User: I have two sequences to work from, a target and a starting binder. What is the target, and where on it does the binder sit?
Target, Transportin-1: MPAALYNSMDKYLQGLFVLANDPVAEVRKLVCAAFVQLTEVLPSSIEPHLRNVMEYMLQVNKDPDEEVALEACEFWSAYCDAQLPPDNLKELLPRLIPVLLSNMAYADDDESLLDAEVVFC
Starting binder, a 64-residue minibinder: MSRKEKFAKAFIIVLKKYKPVFKDSPEVQKLLEEIIKILSGSDDPDLKDLVKVIKEILEEIKNN

Predicted structure:
């Protein structure tokens, strides 16, 4: 990736991180959707910031807005299909797996999923 | 697609992608075993699919 394009992408990503904790859920959802799109189309753009993006997306999985949390799940799917280093996600698996299970509990009224969340929280 | 289906599909994709890593991770294997115990009684089709995938992964680890 040319250095000038890389620097422009870096500033764009910094802007996304500024908006990432916006109090308006629709803004947070759009920020997460942007990270998903970059992972799908231009994974090299997020690779230098990969740890920060992954830590943020774990936080988004726990977002009180279900539509925002759903975008985090889309990110993890996109990560798995992208040409990104697998070892970074490997390290997070013990943290990610319980969070993904917790997301399924919030999606429906399944009593067994609510019990699972209590156990793993 | 329902939200629950989308969450379940994402979870399954992660599990299948990282299956080769699980045999070297006793911590993750223990988590997967606990998830099976908790979810085994569910009638939810998405949870049944998730449990099936987890069981298949653990069986492959056992046989290799």
């Amino acid at each position: 990736m040319p250095a000038a394009l890389y620097n422009s992408m870096d500033k764009y990503l910094q802007g996304l991180f500024v908006l990432a904790n916006d109090p308006v859920a629709e803004v947070r959802k759009l920020v997460c959707a942007a990270f998903v799109q970059l992972t799908e189309v231009l994974p090299s753009s997020i690779e230098p910031h990969l740890r920060n993006v992954m830590e943020y997306m774990l936080q988004v999985n726990k977002d009180p807005d279900e539509e925002v949390a759903l975008e985090a799940c889309e990110f993890w799917s996109a990560y798995c299909d992208a040409q990104l280093p697998p070892d970074n996600l490997k390290e997070l698996l013990p943290r990610l797996i319980p969070v993904l299970l917790s997301n399924m509990a919030y999606a429906d009224d399944d009593e067994s999923l609510l019990d699972a969340e209590v156990v793993f929280c | 697609m329902s939200r629950k289906e989308k969450f379940a599909k994402a979870f399954i994709i992660v599990l299948k992608k990282y299956k080769p890593v699980f045999k070297d991770s006793p911590e993750v294997q223990k988590l997967l075993e606990e998830i099976i115990k908790i979810l085994s009684g569910s009638d939810d089709p998405d949870l049944k699919d998730l449990v099936k995938v987890i069981k298949e992964i653990l069986e492959e680890i056992k046989n290799n």

Expert: Transportin-1 is a nuclear import receptor, a protein that carries cargo proteins into the cell nucleus, and the sequence here may be only one domain of it. The site is formed mostly by target helices. Its middle is largely nonpolar, with L70, C73, L93, I97, L100, L101, M104 and F120. Acidic residues lie around it: E66, E67 and E74 on helices, and D108, D109 and D110 in a loop. The binder is a small bundle of three helices. Helix 1 supplies most of the contacts, helix 2 reaches P94, P98 and F120, and helix 3 adds L47 and L50 near M104. All of this is modelled: the structures are computed, and each outcome is a predicted shift in binding that nobody has measured here.

User: Then let me go through mutations one variant at a time, each compared with the template, meaning the best design so far. Start on helix 2 with L31->I. How does it do?

Expert: It is predicted to bind about as well as the template, which stays as it is. In the template, the binder's L31 rests against the target's P98 and F120. I31 keeps both and also touches P94 and I97. Leucine and isoleucine are equally nonpolar and nearly equal in size, which probably explains why so little changes, even with the extra contacts.

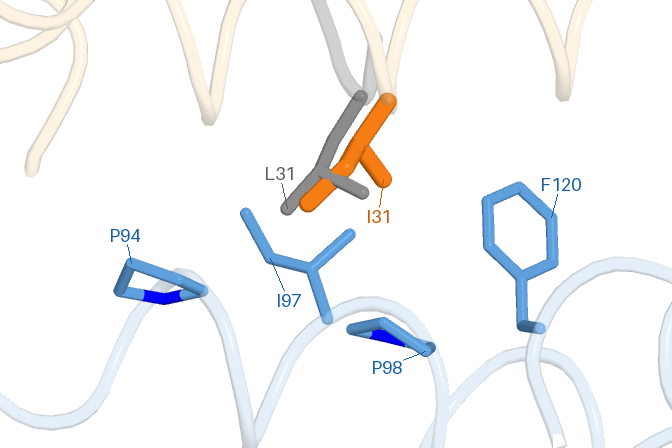
Close-up of L31->I on the binder, with the old side chain in gray, the new one in orange and target residues P94, I97, P98 and F120 in blue. Each close-up shows one of several predicted models, with close polar atoms joined by dashes; a bond that most other predictions lack is treated as absent in the text.

User: Now helix 1, with two mutations in one variant: K4->L and A8->E. What happens?

Expert: The pair is predicted to diminish binding, so the template is kept. K4 starts beside the target's A107 and D108 and forms a salt bridge with D108, while A8 touches M104. The model gives no reliable placement for either new side chain, so there are no new contacts to compare. Leucine cannot replace the salt bridge, and glutamate brings a charge to nonpolar M104. Either could contribute, but this variant cannot separate them.

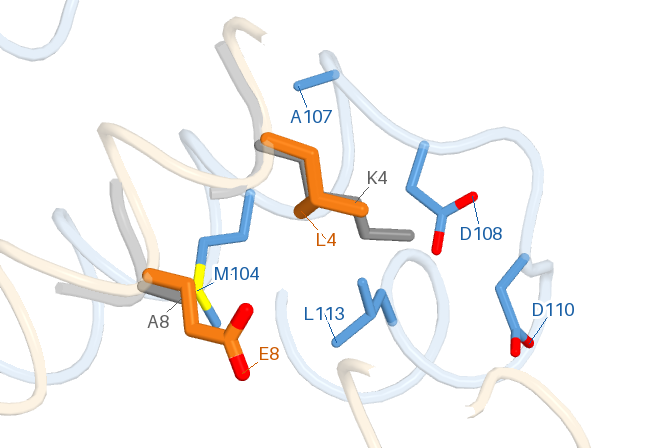
Close-up of K4->L and A8->E on the binder, with target residues M104, A107, D108, D110 and L113.

User: What if A8 alone changes, to a larger nonpolar residue: A8->I?

Expert: Predicted binding is essentially unchanged, and the template stands. I8 touches M104 just as A8 does. Elsewhere, the binder's V28 gains a contact with L93 while L47 loses its contact with M104. The position seems to have room for a branched nonpolar side chain, but the added bulk brings no new target residue into reach.

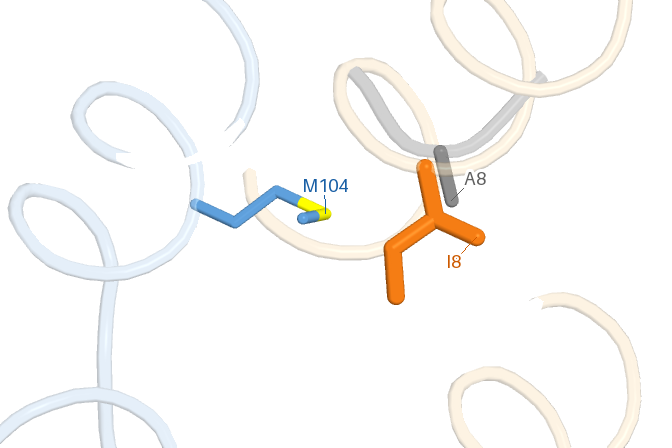
Close-up of A8->I on the binder, with target residue M104.

User: Further along helix 1, V14 faces the target too. What does V14->I do?

Expert: It matches the template in silico without surpassing it, so nothing is carried forward. V14 lies against W76 and C80 of the target, and I14 keeps both neighbors. Two contacts disappear nearby, A8 with M104 and F11 with L101. The mutation adds only a little nonpolar bulk, which fits the lack of any clear predicted effect.

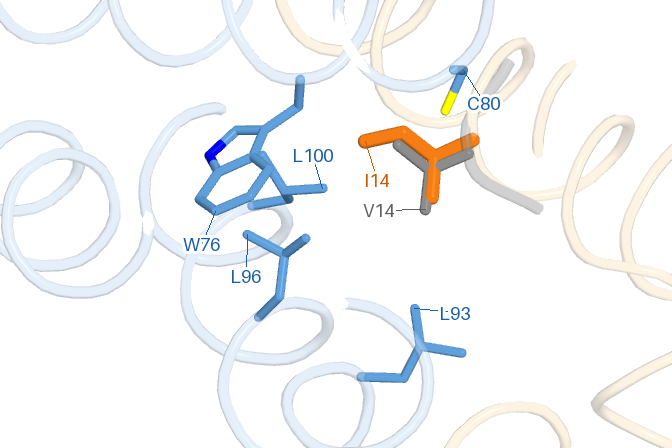
Close-up of V14->I on the binder, with target residues W76, C80, L93, L96 and L100.

User: Another double variant: A8->F on helix 1 with I35->M on helix 2. How does it compare?

Expert: It underperforms the template in silico and is not adopted. Before the change, A8 touches M104, and I35 sits against L101 and F120. Neither F8 nor M35 is placed reliably, so the new contacts cannot be read. Phenylalanine is much larger than alanine and may be hard to fit at position 8, but M35 could equally be responsible.

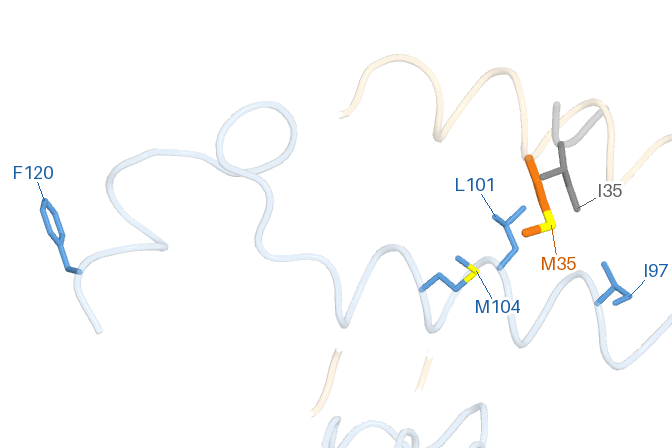
Close-up of I35->M on the binder, with target residues I97, L101, M104 and F120.

User: Back to K4, this time alone. What about reversing its charge with K4->E?

Expert: This variant is expected to be a weaker binder than the template, which is retained. K4 pairs with D108 and lies against A107. The model finds no dependable position for E4, but the likely problem is simple: a negative side chain near an acidic loop should be repelled where lysine is attracted.

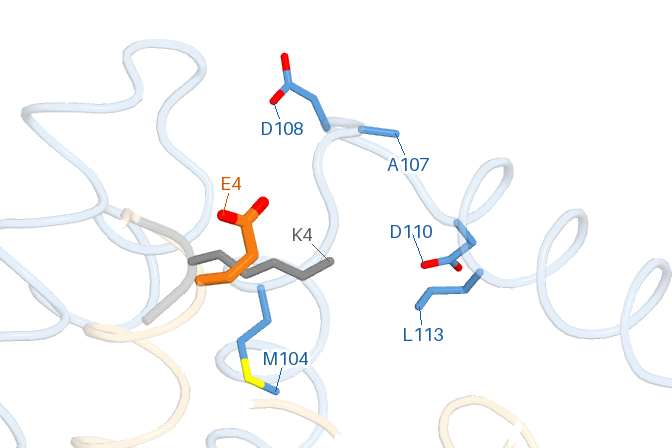
Close-up of K4->E on the binder, with target residues M104, A107, D108, D110 and L113.

User: And K4->H, which keeps a nitrogen-bearing side chain?

Expert: Histidine is also a poorer predicted binder here, and K4 stays in the template. The lysine it replaces makes the salt bridge with D108 and touches A107; H4 has no well-defined placement. Histidine is shorter than lysine and mostly uncharged at neutral pH, so it is probably a weak substitute beside an aspartate.

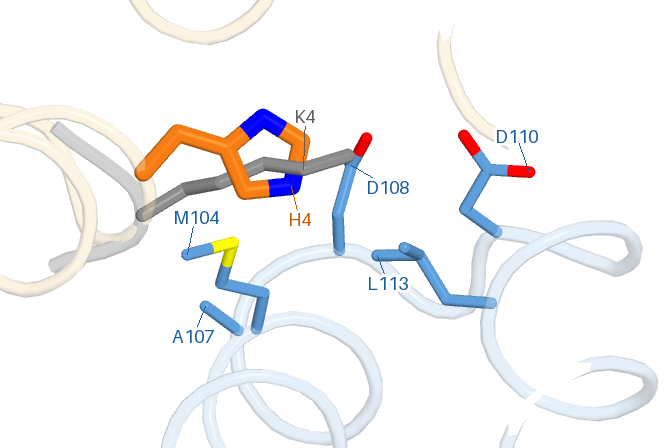
Close-up of K4->H on the binder, with target residues M104, A107, D108, D110 and L113.

User: Does a large aromatic do anything different there? Try K4->W.

Expert: K4->W is predicted to diminish binding as well, leaving the template unchanged. Once again K4's contacts with A107 and D108 are the ones at stake, and the new side chain is not placed with any certainty. Tryptophan offers bulk and an aromatic surface but no positive charge, so it cannot replace the salt bridge.

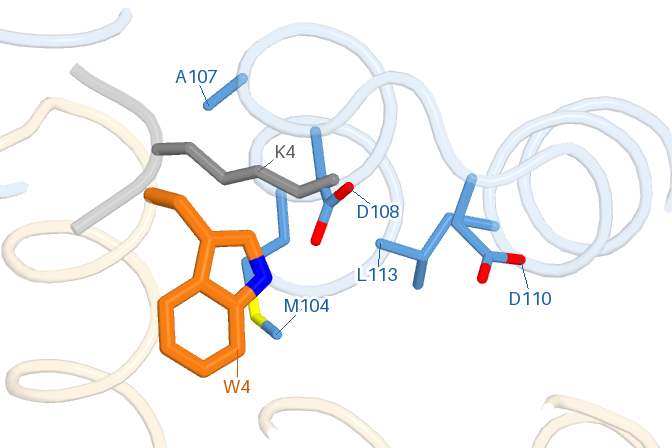
Close-up of K4->W on the binder, with target residues M104, A107, D108, D110 and L113.

User: On helix 2 again, what does L31->R do?

Expert: It is a poorer predicted binder, so L31 remains. L31 sits against P98 and F120, and the model does not settle on a position for R31. A charged side chain is poorly suited to such nonpolar neighbors, which is a reasonable explanation given that isoleucine is tolerated at the same place.

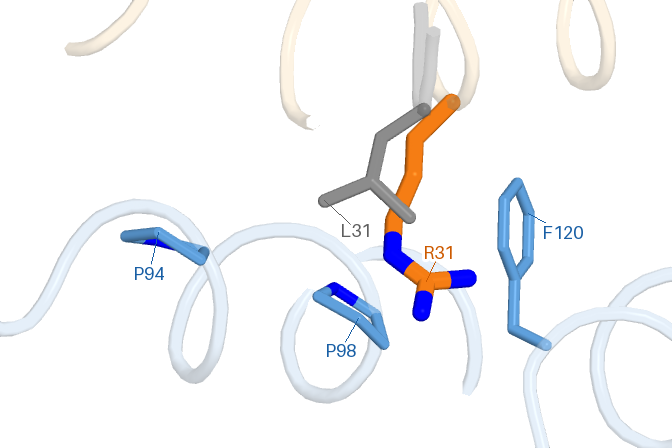
Close-up of L31->R on the binder, with target residues P94, P98 and F120.

User: K17 is near the end of helix 1's contact surface. How does K17->L fare?

Expert: Less well than the template, which is predicted to be the stronger binder and is kept. K17's side chain hydrogen-bonds to the backbone of the target's C80 and also rests against that residue. L17 has no trustworthy placement. Leucine has no polar group to make that hydrogen bond, and its loss probably matters.

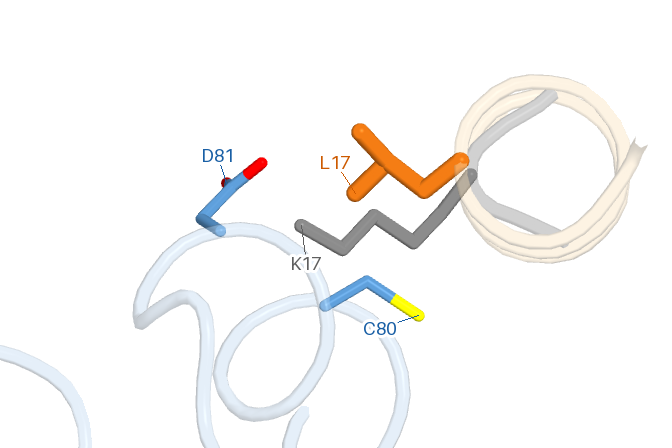
Close-up of K17->L on the binder, with target residues C80 and D81.

User: In the middle of helix 1 is F11. What about F11->M?

Expert: F11->M outperforms the template in silico and becomes the new template. F11 touches I97, L100 and L101; M11 keeps all three and adds M104. Methionine's slim, flexible, nonpolar side chain plausibly suits this surface. The surroundings shift too: R3 gives up its salt bridges with E66 and E67, hydrogen-bonds to N103 and touches Y106, while F7 loses A107. The gain may therefore not come from M11's own contacts alone.

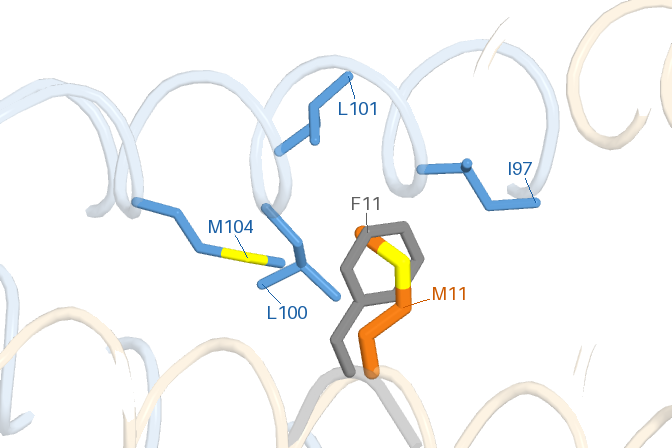
Close-up of F11->M on the binder, with target residues I97, L100, L101 and M104.

User: With M11 in the template, take the neighboring contact residue, F7. What does F7->K do?

Expert: It is predicted to bind far more weakly, so the M11 template stands. F7 is surrounded by the target's L70, C73, L100, N103 and M104. K7 has no clear placement, but the likely cost is a positive charge set among mostly nonpolar residues, with no acidic partner among F7's contacts.

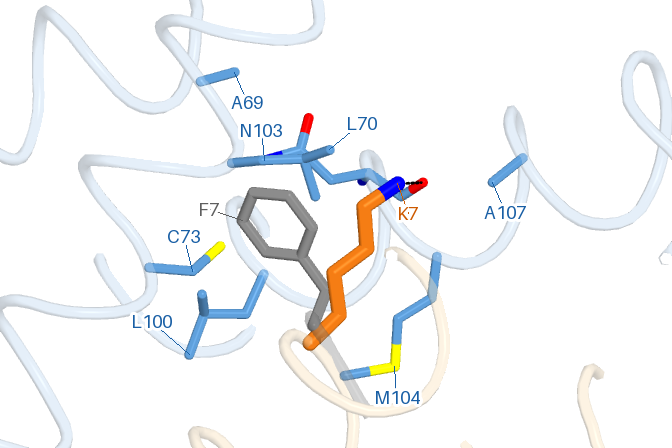
Close-up of F7->K on the binder, with target residues A69, L70, C73, L100, N103, M104 and A107.

User: Two mutations together now: A8->V on helix 1 and I38->V on helix 2. What is the result?

Expert: The pair is a better predicted binder, and both mutations enter the template. V8 keeps A8's contact with M104. I38 touches V119 and F120, whereas V38 touches D115, A116 and F120. R3 regains a salt bridge with E66 but loses its hydrogen bonds to N103, and K4 loses a salt bridge with D110. Both new side chains remain nonpolar, in keeping with their surroundings, but nothing here shows which one helps, or whether both do.

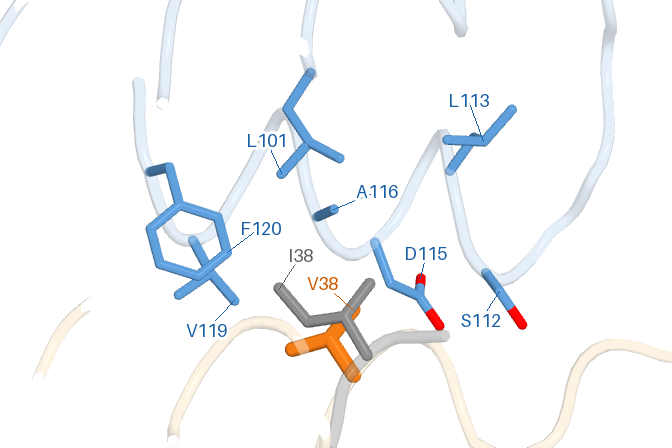
Close-up of I38->V on the binder, with target residues L101, S112, L113, D115, A116, V119 and F120.

User: E34 on helix 2 carries a negative charge. What about E34->K?

Expert: This variant is expected to be a far weaker binder, and E34 stays. E34 lies against F120. K34 loses that contact, and its side chain instead hydrogen-bonds to the backbone of C121. Losing the F120 contact may hurt, but the listed contacts do not fully explain so large a predicted drop. Farther away, S42 also loses its hydrogen bond to D110.

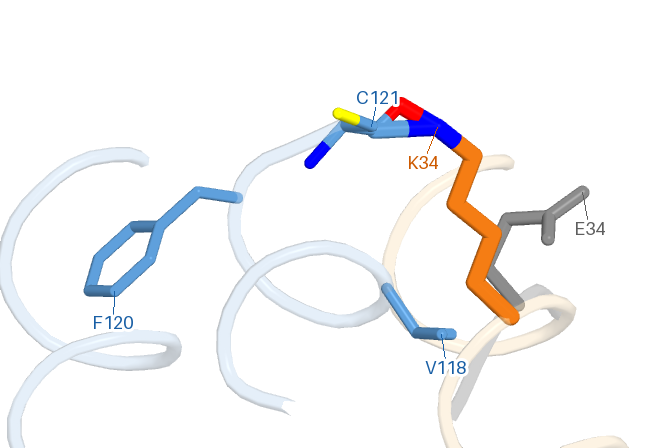
Close-up of E34->K on the binder, with target residues V118, F120 and C121.

User: Return to F7, but shrink it: F7->A. How does that compare?

Expert: F7->A is predicted to boost binding, and A7 joins the template. The contacts alone would not suggest it: F7 touches A69, L70, C73 and N103, while A7 reaches only N103 and M104. Perhaps the smaller side chain relieves crowding. R3 also changes, with its side chain hydrogen-bonding to N103 and to the backbone of N61 and lying against A69. That may help, but the cause remains uncertain.

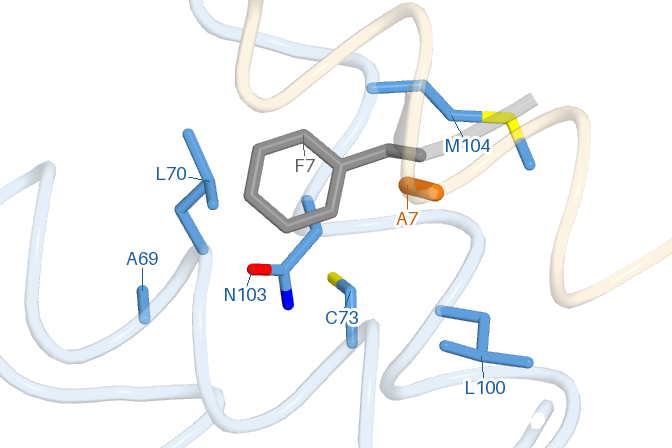
Close-up of F7->A on the binder, with target residues A69, L70, C73, L100, N103 and M104.

User: R3 keeps changing partners. What if it becomes nonpolar, with R3->I?

Expert: The variant is a better predicted binder than the template, so I3 is carried forward. R3 hydrogen-bonds to N103 and the backbone of N61, and it touches E66, A69, N103 and Y106. I3 gives up the hydrogen bonds but keeps those four neighbors and adds L70. A nonpolar side chain probably suits A69 and L70 well enough to outweigh the lost polar contacts.

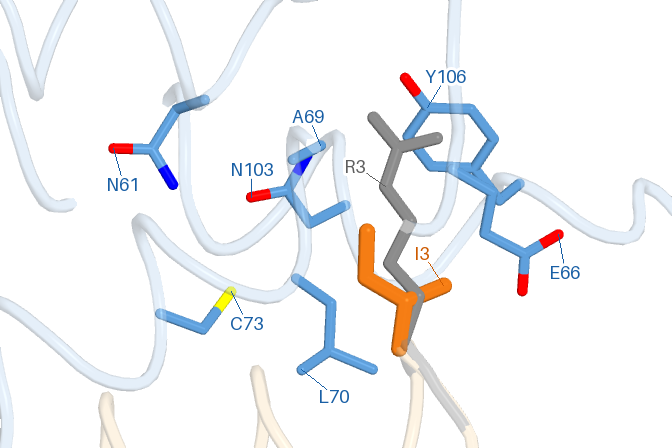
Close-up of R3->I on the binder, with target residues N61, E66, A69, L70, C73, N103 and Y106.

User: K4 once more, with its charge kept: K4->R?

Expert: Binding is predicted to stay about level, and the template keeps K4. In this template K4 touches M104; R4 does the same, and its side chain also hydrogen-bonds to M104's backbone. That extra bond brings no clear predicted gain. Arginine does preserve the positive charge, which likely explains why it is tolerated near the acidic loop.

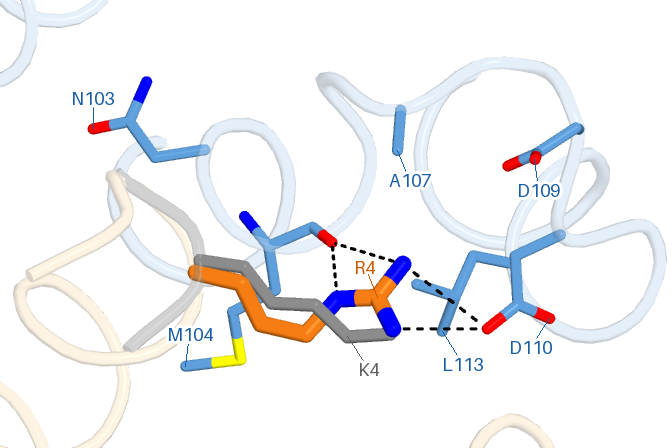
Close-up of K4->R on the binder, with target residues N103, M104, A107, D109, D110 and L113.

User: And E34->L, a nonpolar choice at that helix 2 position?

Expert: E34->L ranks level with the template in silico, so E34 is retained. E34 touches F120; L34 keeps that contact and adds V119. Leucine suits these nonpolar neighbors, yet the added contact does not translate into a clear predicted improvement.

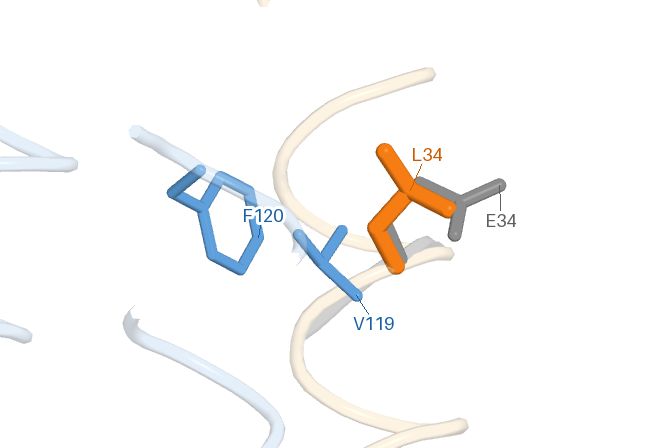
Close-up of E34->L on the binder, with target residues V119 and F120.

User: Which design comes out best overall, and how does it compare with the start?

Expert: The best is the template carrying R3->I, F7->A, A8->V, F11->M and I38->V. It is predicted to be a far stronger binder than the starting design, though whether it really binds is unknown.
Best design: MSIKEKAVKAMIIVLKKYKPVFKDSPEVQKLLEEIIKVLSGSDDPDLKDLVKVIKEILEEIKNN

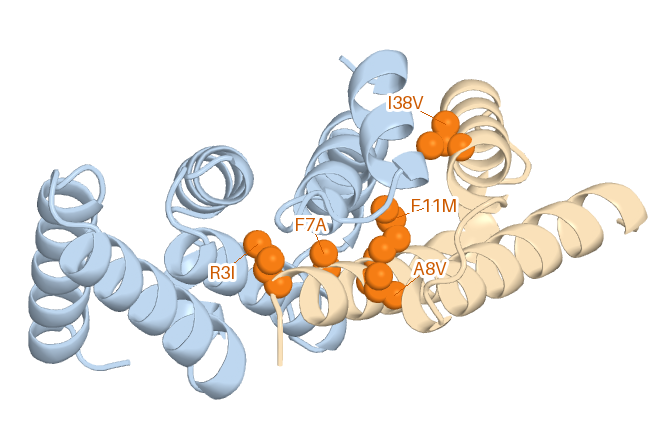
The whole complex, with the target in pale blue, the binder in pale orange and the side chains of R3->I, F7->A, A8->V, F11->M and I38->V as orange spheres, near target residues such as L70, M104 and F120.

User: So what does this target want from a binder?

Expert: The predictions favor a mostly nonpolar helix 1 with a few well-placed polar contacts. Position 3 does best with isoleucine, against A69, L70 and Y106. Position 7 favors small alanine over phenylalanine and strongly disfavors lysine. Position 8 accepts isoleucine, and valine is part of a successful pair; glutamate and phenylalanine appear only in losing pairs, so the case against them is tentative. Position 11 favors methionine, which reaches I97, L100, L101 and M104. At position 14, valine and isoleucine serve about equally.

Positive charge matters at position 4: lysine and arginine are predicted to do equally well, while glutamate, histidine and tryptophan do worse. Leucine also loses there, but only alongside A8->E. At position 17, lysine is preferred to leucine, probably for its hydrogen bond to C80's backbone.

Helix 2 needs side chains that suit P94, P98 and F120. Position 31 takes leucine or isoleucine but not arginine. Position 34 takes glutamate or leucine, while lysine is strongly disfavored. Valine at 38 belongs to the same successful pair as V8, so its own share is unknown, as is the effect of methionine at 35.

Some positions rest on modelled contacts alone, because no variant tests them: Y18 near P86, L89 and L93, K6 with E74, and L47 and L50 beside M104. Keeping them is the cautious choice. The main things to avoid are charges placed against the nonpolar surface and negative charge facing the acidic loop. A longer contact list is also a poor guide by itself: F7->A loses contacts and is still predicted to bind better, while L31->I gains them with no clear change.